Client: The target is a DUF4440 domain-containing protein from Pseudoalteromonas, possibly just one domain of it, and the binder is a 63-residue minibinder.

Target sequence: MDKLKQALIALELKLIEPEVRSCKAMLGQLLADDFMEFPASGGAPYYKEGVYDRLTDEVPFTVVQQDYQLRVLADDIAQLIYKAKICVKGASNIKYSHRSSIYKHNGKHWQMQFHQGTPCESFI

Starting design: SDIIIATSSGNPIYVELFLLNLLRDEMIASGEASKEEIEAVESEIKFLKEKHGLDDYDEDYHI

Computed backbone of the complex, before any changes:
């Protein structure tokens, strides 16, 4: 098992934890200052300020992540790819997507630089 | 297989509902579950939503 792959999976999961998602200091350490997301919904790009705006008023969600792949793009850049099943509060439909996160090492630790979800057909 | 489940809430109801909805999807897709079995899962989902005051809500997921 690739040590970097497991470390980045752990960071991906840490960004889901309730105590991290509500803590500006922890989010600031885990996300690059110029973090950007292309949402699976097709809406406007989402930035670090949007993450801070939701600190106190976030709707809960549950996610399954599976079939992780790691692509090492440079000594300090890696891409984590996986499939996701997501349900946001009370929704009866599971949303399926492919996910891509770009991580960059800042000299001290890895941070999420970019995230993108693309809707897909259901999978087992 | 590398399958991990996680939730952004400390309330276990969200994981429970998620797993029931996944079970329902799988039962339908396989074609092996009876109508009665699927209806039983649907009834449990409805019961838990009513018990916990949850509605259908469709908001985008973000980091």
């Amino acid at each position: 098992m690739d040590k970097l792959k497991q470390a980045l999976i752990a960071l991906e999961l840490k960004l889901i934890e309730p105590e991290v998602r509500s803590c500006k200091a922890m989010l600031g350490q885990l996300l690059a200052d110029d973090f950007m997301e292309f949402p699976a919904s097709g809406g406007a790009p989402y930035y670090k300020e949007g993450v801070y705006d939701r600190l106190t008023d976030e709707v809960p969600f549950t996610v399954v992540q599976q079939d992780y792949q790691l692509r090492v793009l440079a000594d300090d850049i890696a891409q984590l790819i996986y499939k996701a099943k997501i349900c946001v509060k009370g929704a009866s439909n599971i949303k399926y997507s492919h996910r891509s996160s770009i991580y960059k090492h800042n000299g001290k630790h890895w941070q999420m630089q970019f995230h993108q979800g693309t809707p897909c057909e259901s999978f087992i | 297989s590398d399958i991990i489940i996680a939730t952004s809430s400390g309330n276990p109801i969200y994981v429970e509902l998620f797993l029931l909805n996944l079970l329902r999807d799988e039962m339908i897709a396989s074609g092996e579950a009876s109508k009665e079995e699927i209806e039983a899962v649907e009834s449990e989902i409805k019961f838990l939503k009513e018990k916990h005051g949850l509605d259908d809500y469709d908001e985008d997921y973000h980091i």

How does the design sit?

Consultant: All structures and binding outcomes here are computed, not measured. The binder's first strand pairs with the target strand running from Phe61 to Gln65. Its first helix lays Phe18 across target Thr62 to Val64, Lys85 to Cys87, and Ile94. Its tail extends past target Val59 and Ser41 and ends with Ile63 among target Leu31, Phe35, Met112 and His115.

Client: The first round is D25E. Binder Asp25, in the first helix, hydrogen-bonds to target Tyr96. How do you rate the change?

Consultant: Neutral, most likely, so the starting design remains the running best. Glutamate keeps the bond and also touches target Ile94. Either acid apparently reaches the tyrosine.

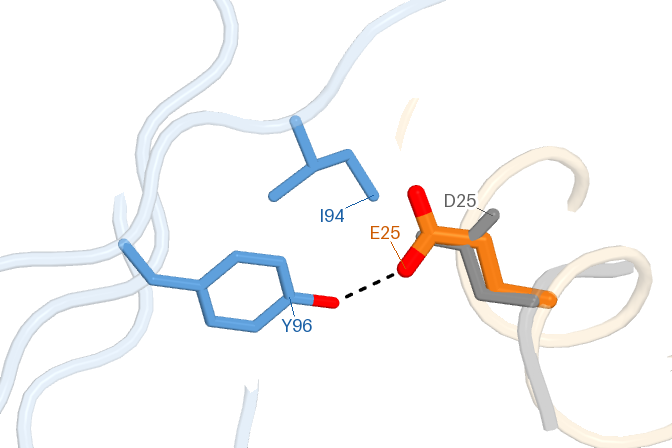
D25E near target Ile94 and Tyr96, with the old side chain gray, the new one orange and target residues blue. Here and below, any dashes link polar atoms that lie close in one sampled model; the discussion ignores those that don't recur across predictions.

Client: Binder Tyr61, in the tail, rests against target Phe61, Ile86 and Arg99. Does Y61F bind better?

Consultant: No, it is predicted to bind about the same and is not kept. Phenylalanine holds the first two contacts and trades Arg99 for target Ile16. The ring seems to matter more than the hydroxyl.

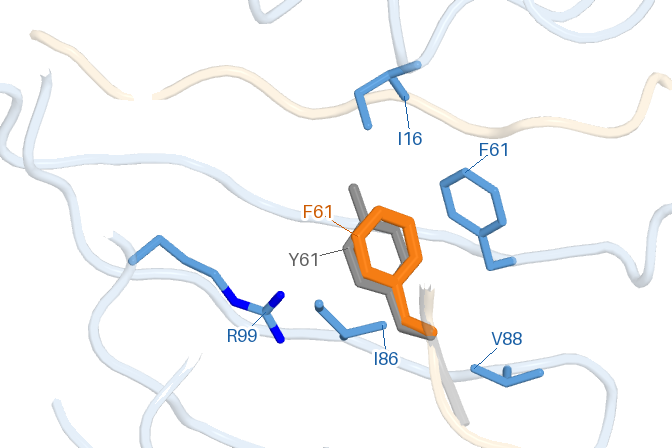
Y61F with target Ile16, Phe61, Ile86, Val88 and Arg99.

Client: Binder Ser8, just past the strand, touches target Phe61 and hydrogen-bonds to its backbone through both main chain and side chain. What happens to affinity with S8L?

Consultant: Predicted affinity falls. Leucine reaches target Pro18, Arg21 and Glu58 but gives up the side-chain bond. Its bulk may also shift the strand, since binder Ile5 leaves target Thr62.

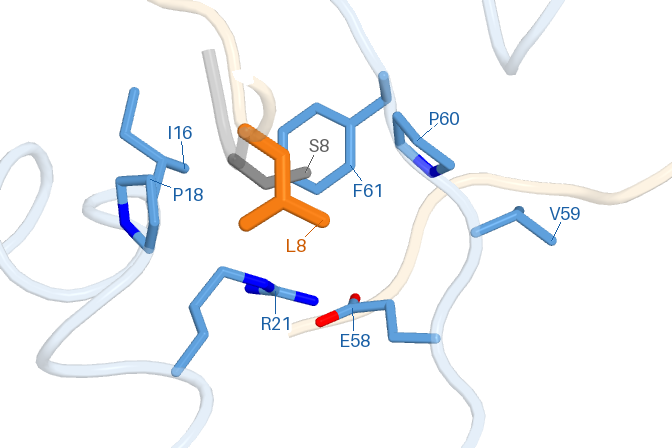
S8L with target Ile16, Pro18, Arg21 and Glu58 through Phe61.

Client: Next is I4V/L22R/E59N. Binder Ile4 touches target Leu13 and Tyr68 and pairs with Gln65, binder Leu22 lies against target Lys85 and Ile94, and binder Glu59 meets target Val59. Your rating?

Consultant: Harmful, most likely, so none is kept. Valine preserves the strand contacts, asparagine only grazes the target, and arginine puts a positive charge beside target Lys85. Repulsion is a plausible cause, but this round cannot separate the three changes.

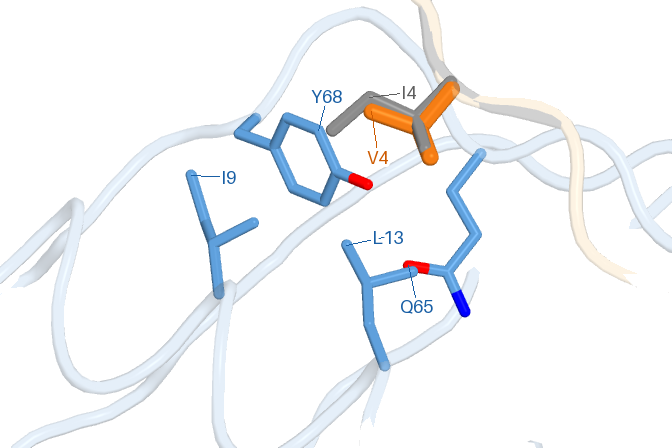
I4V with target Ile9, Leu13, Gln65 and Tyr68.

Client: Does the binder do better with S8M, replacing the serine bonded to target Phe61?

Consultant: No, worse in the prediction. Methionine finds no stable contact, even the main-chain bond goes, and binder Ser9 leaves target Pro60. A long side chain probably does not fit this loop.

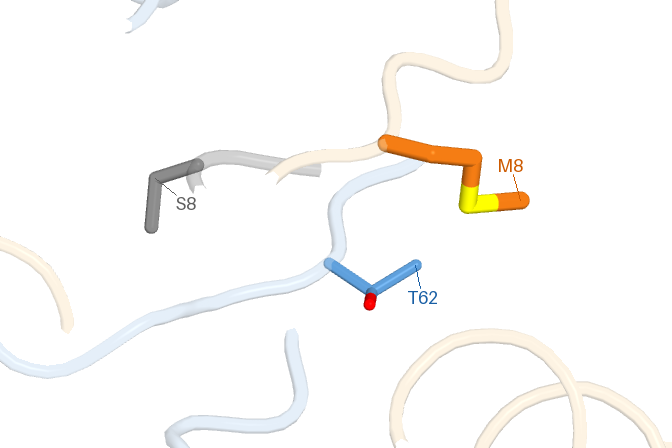
S8M near target Thr62, with the old binder laid onto the new pose.

Client: Binder Asn21, in the first helix, leans on target Ile94. What does N21T do to affinity?

Consultant: Computed affinity holds steady, and the running best stands. Threonine makes the same contact. A salt bridge appears between binder Glu26 and target Lys85, with no evident net benefit.

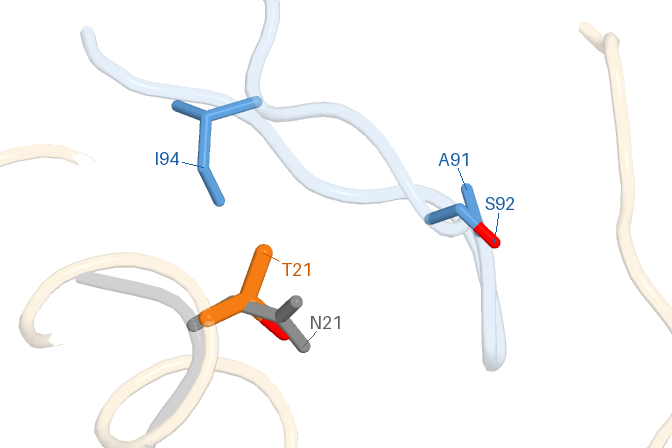
N21T with target Ala91, Ser92 and Ile94.

Client: Binder His62 lies against target Pro39 and Tyr46, and its backbone bonds to target Arg21. How would you rate H62Q?

Consultant: Probably harmful to binding. Glutamine retains Tyr46 and the backbone bond but loses Pro39, and neighboring binder Tyr61 leaves target Arg99. The flat ring may seat this stretch of tail better than a flexible amide.

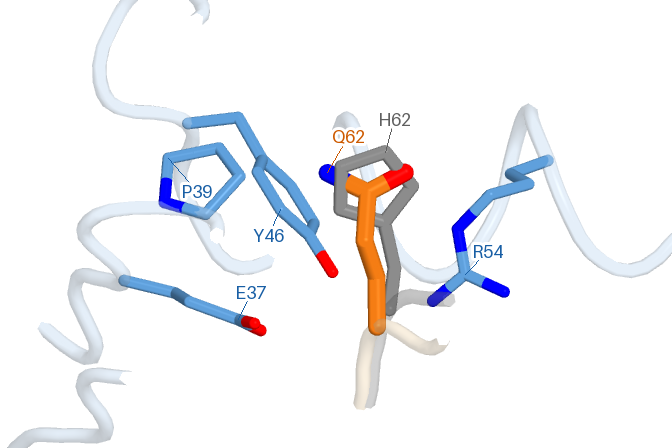
H62Q with target Glu37, Pro39, Tyr46 and Arg54.

Client: Binder Ser9, in the loop after the strand, touches target Pro60. Is binding better with S9L?

Consultant: No, it is modelled as worse. Leucine still touches Pro60 without finding another partner, while binder Ile5 loses target Thr62. The extra hydrophobic bulk may disturb the loop for little return.

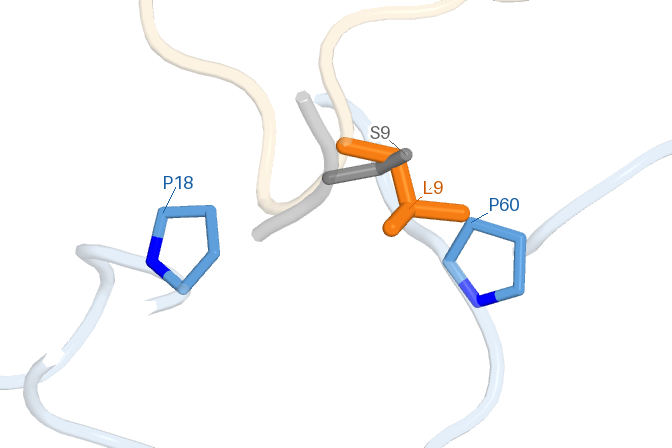
S9L with target Pro18 and Pro60.

Client: What happens with I4T, where the binder's isoleucine sits against target Leu13 and Tyr68?

Consultant: Expected affinity is unchanged, so isoleucine stays. Threonine keeps Leu13 and the strand pairing, and hydrogen-bonds to Tyr68 instead of packing against it. That looks like an even trade.

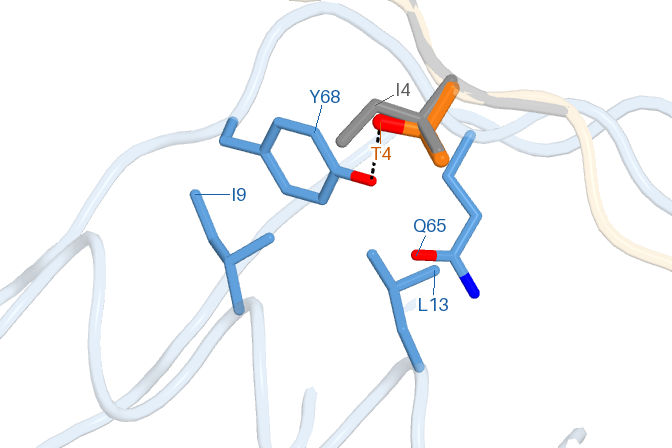
I4T with target Ile9, Leu13, Gln65 and Tyr68.

Client: How do you rate S8T, again at the binder serine that bonds to target Phe61?

Consultant: Very harmful, most likely. Threonine keeps both hydrogen bonds and adds contact with target Ile16 and Arg21, so lost bonds cannot explain it. Leucine, methionine and threonine are all larger than serine, which suggests a site too tight for even an extra methyl.

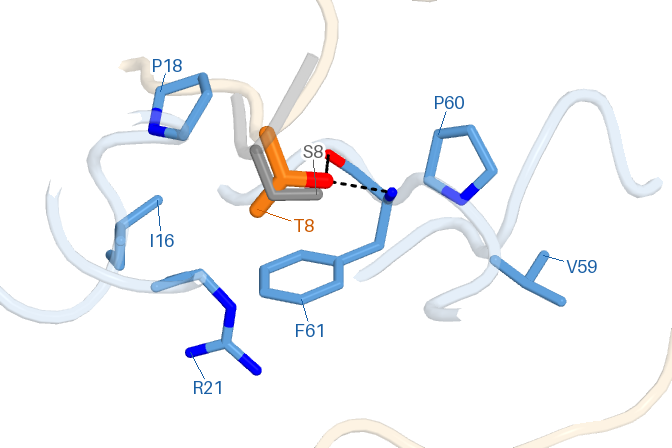
S8T with target Ile16, Pro18, Arg21 and Val59 through Phe61.

Client: Binder Asn21 touches only target Ile94. Does N21H bind better?

Consultant: Yes, it is predicted to, and it becomes the running best. Histidine keeps Ile94, rests on target Ser92 and hydrogen-bonds to the backbone of target Ala91 and Ser92. It seems to reach a loop that the shorter asparagine and threonine cannot grip.

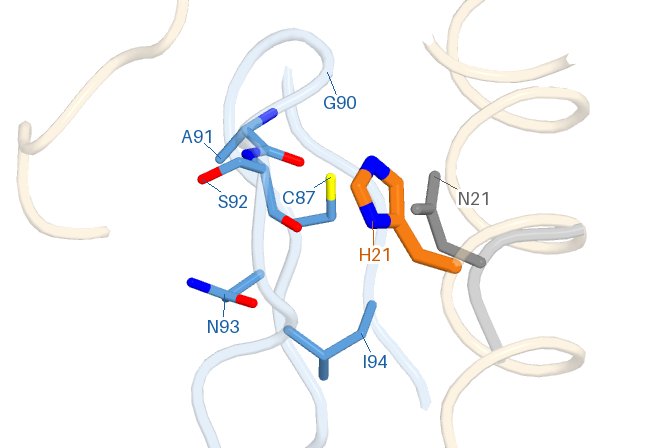
N21H with target Cys87 and Gly90 through Ile94.

Client: With His21 carried forward, what does L22F do? The binder's leucine contacts target Lys85 and Ile94.

Consultant: Predicted affinity falls sharply. Phenylalanine holds only Lys85, binder Thr7 loses its bond to target Thr62, and binder Phe18 leaves target Val63. The rigid ring probably pushes the helix out of place, unsettling the strand too.

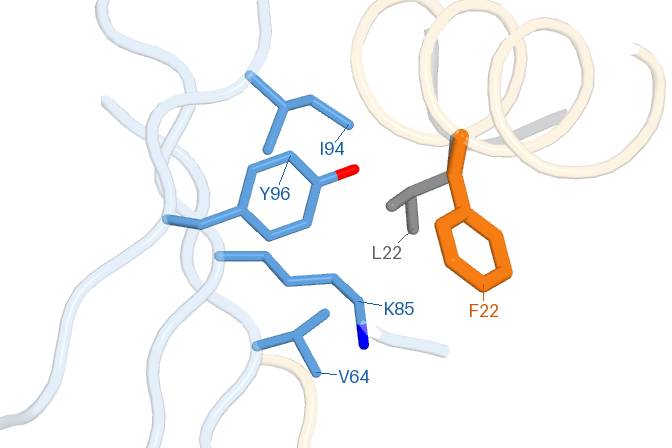
L22F with target Val64, Lys85, Ile94 and Tyr96.

Client: Binder Asp56, in the tail, only brushes target Gly90 and Ser92. Your rating for D56N?

Consultant: Likely harmful to binding. Asparagine brushes the same residues, so the contacts do not explain it. The negative charge may help near the target's lysines or steady the binder's own loop.

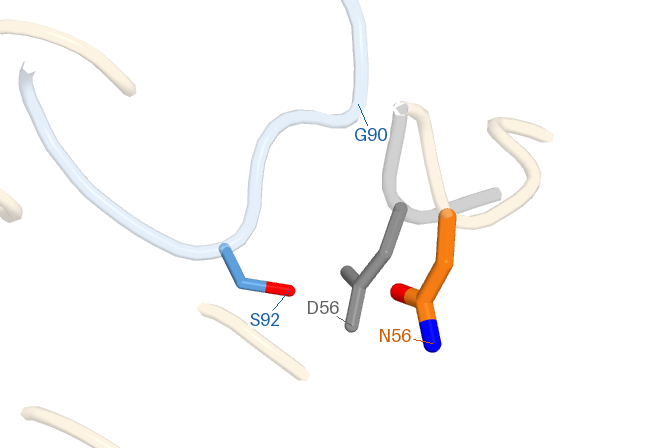
D56N with target Gly90 and Ser92.

Client: Does I4V alone improve binding? Binder Ile4 still touches target Leu13 and Tyr68 and pairs with Gln65.

Consultant: Yes, the prediction is better, and Val4 joins His21 in the running best. The residue's contacts are unchanged, so the reason is unclear, though a smaller strand-favoring side chain may fit more easily. This points to L22R or E59N in the earlier combined loss, although that design lacked His21.

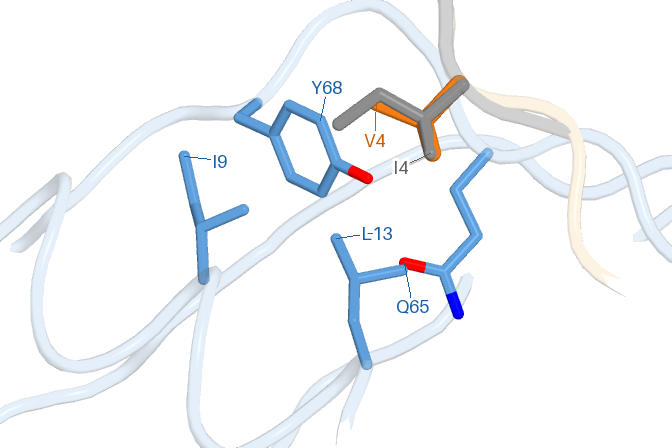
I4V with target Ile9, Leu13, Gln65 and Tyr68.

Client: Binder Ile63 nestles among target Leu31, Phe35, Met112 and His115, with backbone bonds to target Glu37, Tyr46 and Arg54. What happens with I63M?

Consultant: Modelled affinity falls. Methionine gains target Leu15 but loses Leu31, Phe35 and the Tyr46 bond. A branched side chain seems to fill this pocket better than a linear one.

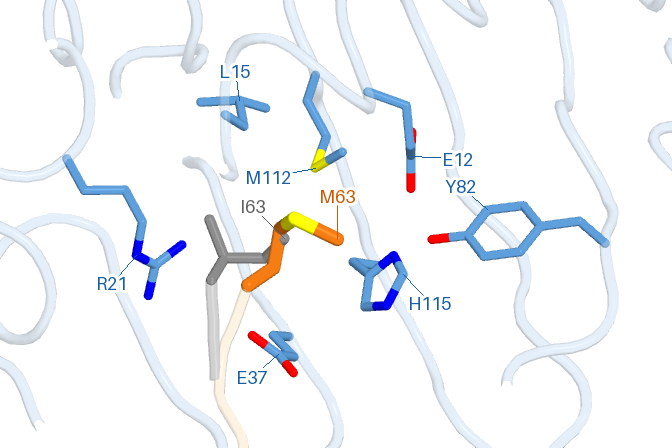
I63M with target Glu12, Leu15, Arg21, Glu37, Tyr82, Met112 and His115.

Client: Binder Ile3, early in the strand, touches target Gln66. How does I3T rate?

Consultant: Neutral, most likely, and it is not kept. Threonine makes the same contact, and this polar neighbor apparently has no need of a hydrophobic partner.

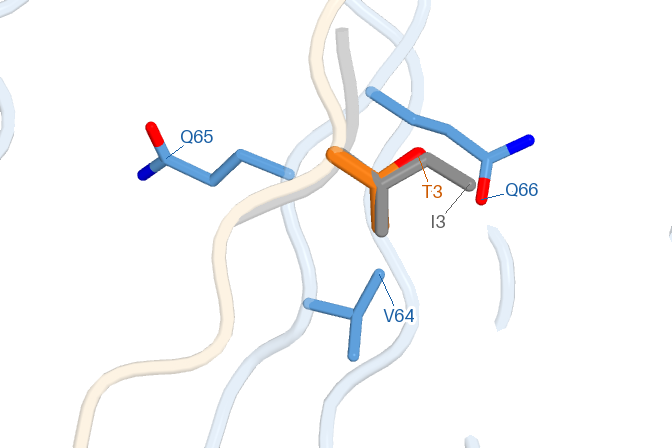
I3T with target Val64, Gln65 and Gln66.

Client: Now I5L/D55Y/E59Y. Binder Ile5 lies on target Thr62 and Val64, binder Asp55 skims target Gly90, and binder Glu59 now only grazes target Val88 and Lys95. Is binding better?

Consultant: Yes, better as computed, and all three are kept. Leu5 preserves the strand contacts, Tyr55 still only skims Gly90, and Tyr59 settles against target Val59, Val88 and Lys89. Binder Asp58 also regains a salt bridge with target Lys95. Covering those valines with a ring is an appealing explanation, but no single change can be credited.

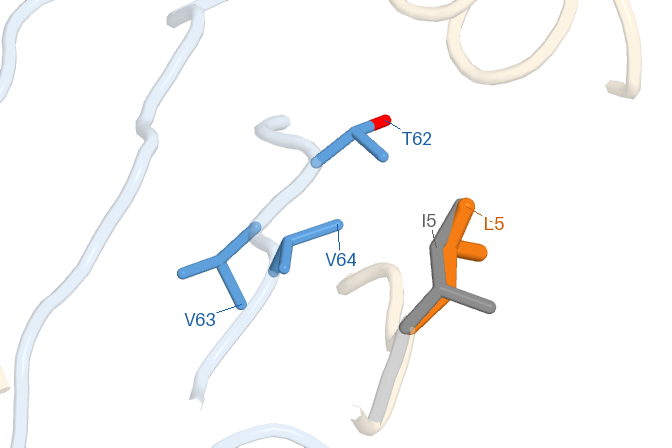
I5L with target Thr62, Val63 and Val64.

Client: Which design is best overall?

Consultant: That one, with I4V/I5L/N21H/D55Y/E59Y. It is predicted to bind far better than the start, and its modelled interface is confident.

Final design: SDIVLATSSGNPIYVELFLLHLLRDEMIASGEASKEEIEAVESEIKFLKEKHGLYDYDYDYHI

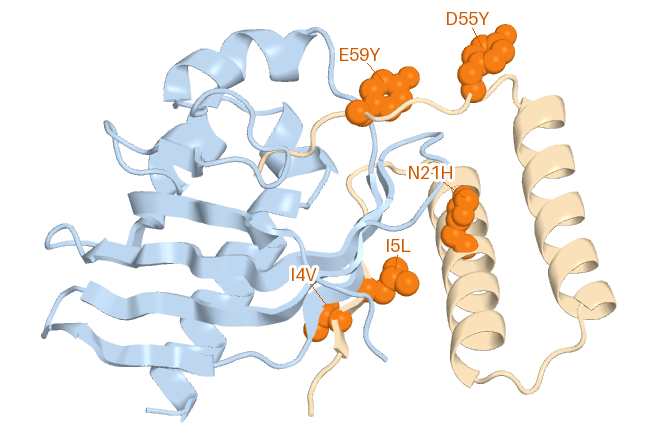
The final complex, with the target pale blue, the binder pale orange and side chains that differ from the start as orange spheres.

Client: What does this target want from a binder?

Consultant: The predictions favor a strand paired along target Phe61 to Gln65, with compact valine at binder position 4 and small serines at 8 and 9. In the helix, they favor histidine at 21 to bond with the target's Ala91 and Ser92 backbone, and leucine at 22 against target Lys85 and Ile94. Binder Phe18 makes broad contact beside them, though it is never varied.

In the binder's tail, they favor aspartate at 56, an aromatic ring at 61, histidine at 62 and branched isoleucine in the pocket at 63. Tyrosine at 59 looks suitable, but is supported only in combination. Binder positions 3 and 25 tolerate similarly shaped or similarly charged replacements, respectively.

The predictions argue most strongly against enlarging binder Ser8 or putting a ring at 22, and more tentatively against a positive charge beside target Lys85. Extra contacts alone do not ensure better predicted binding, because the side chain also has to fit.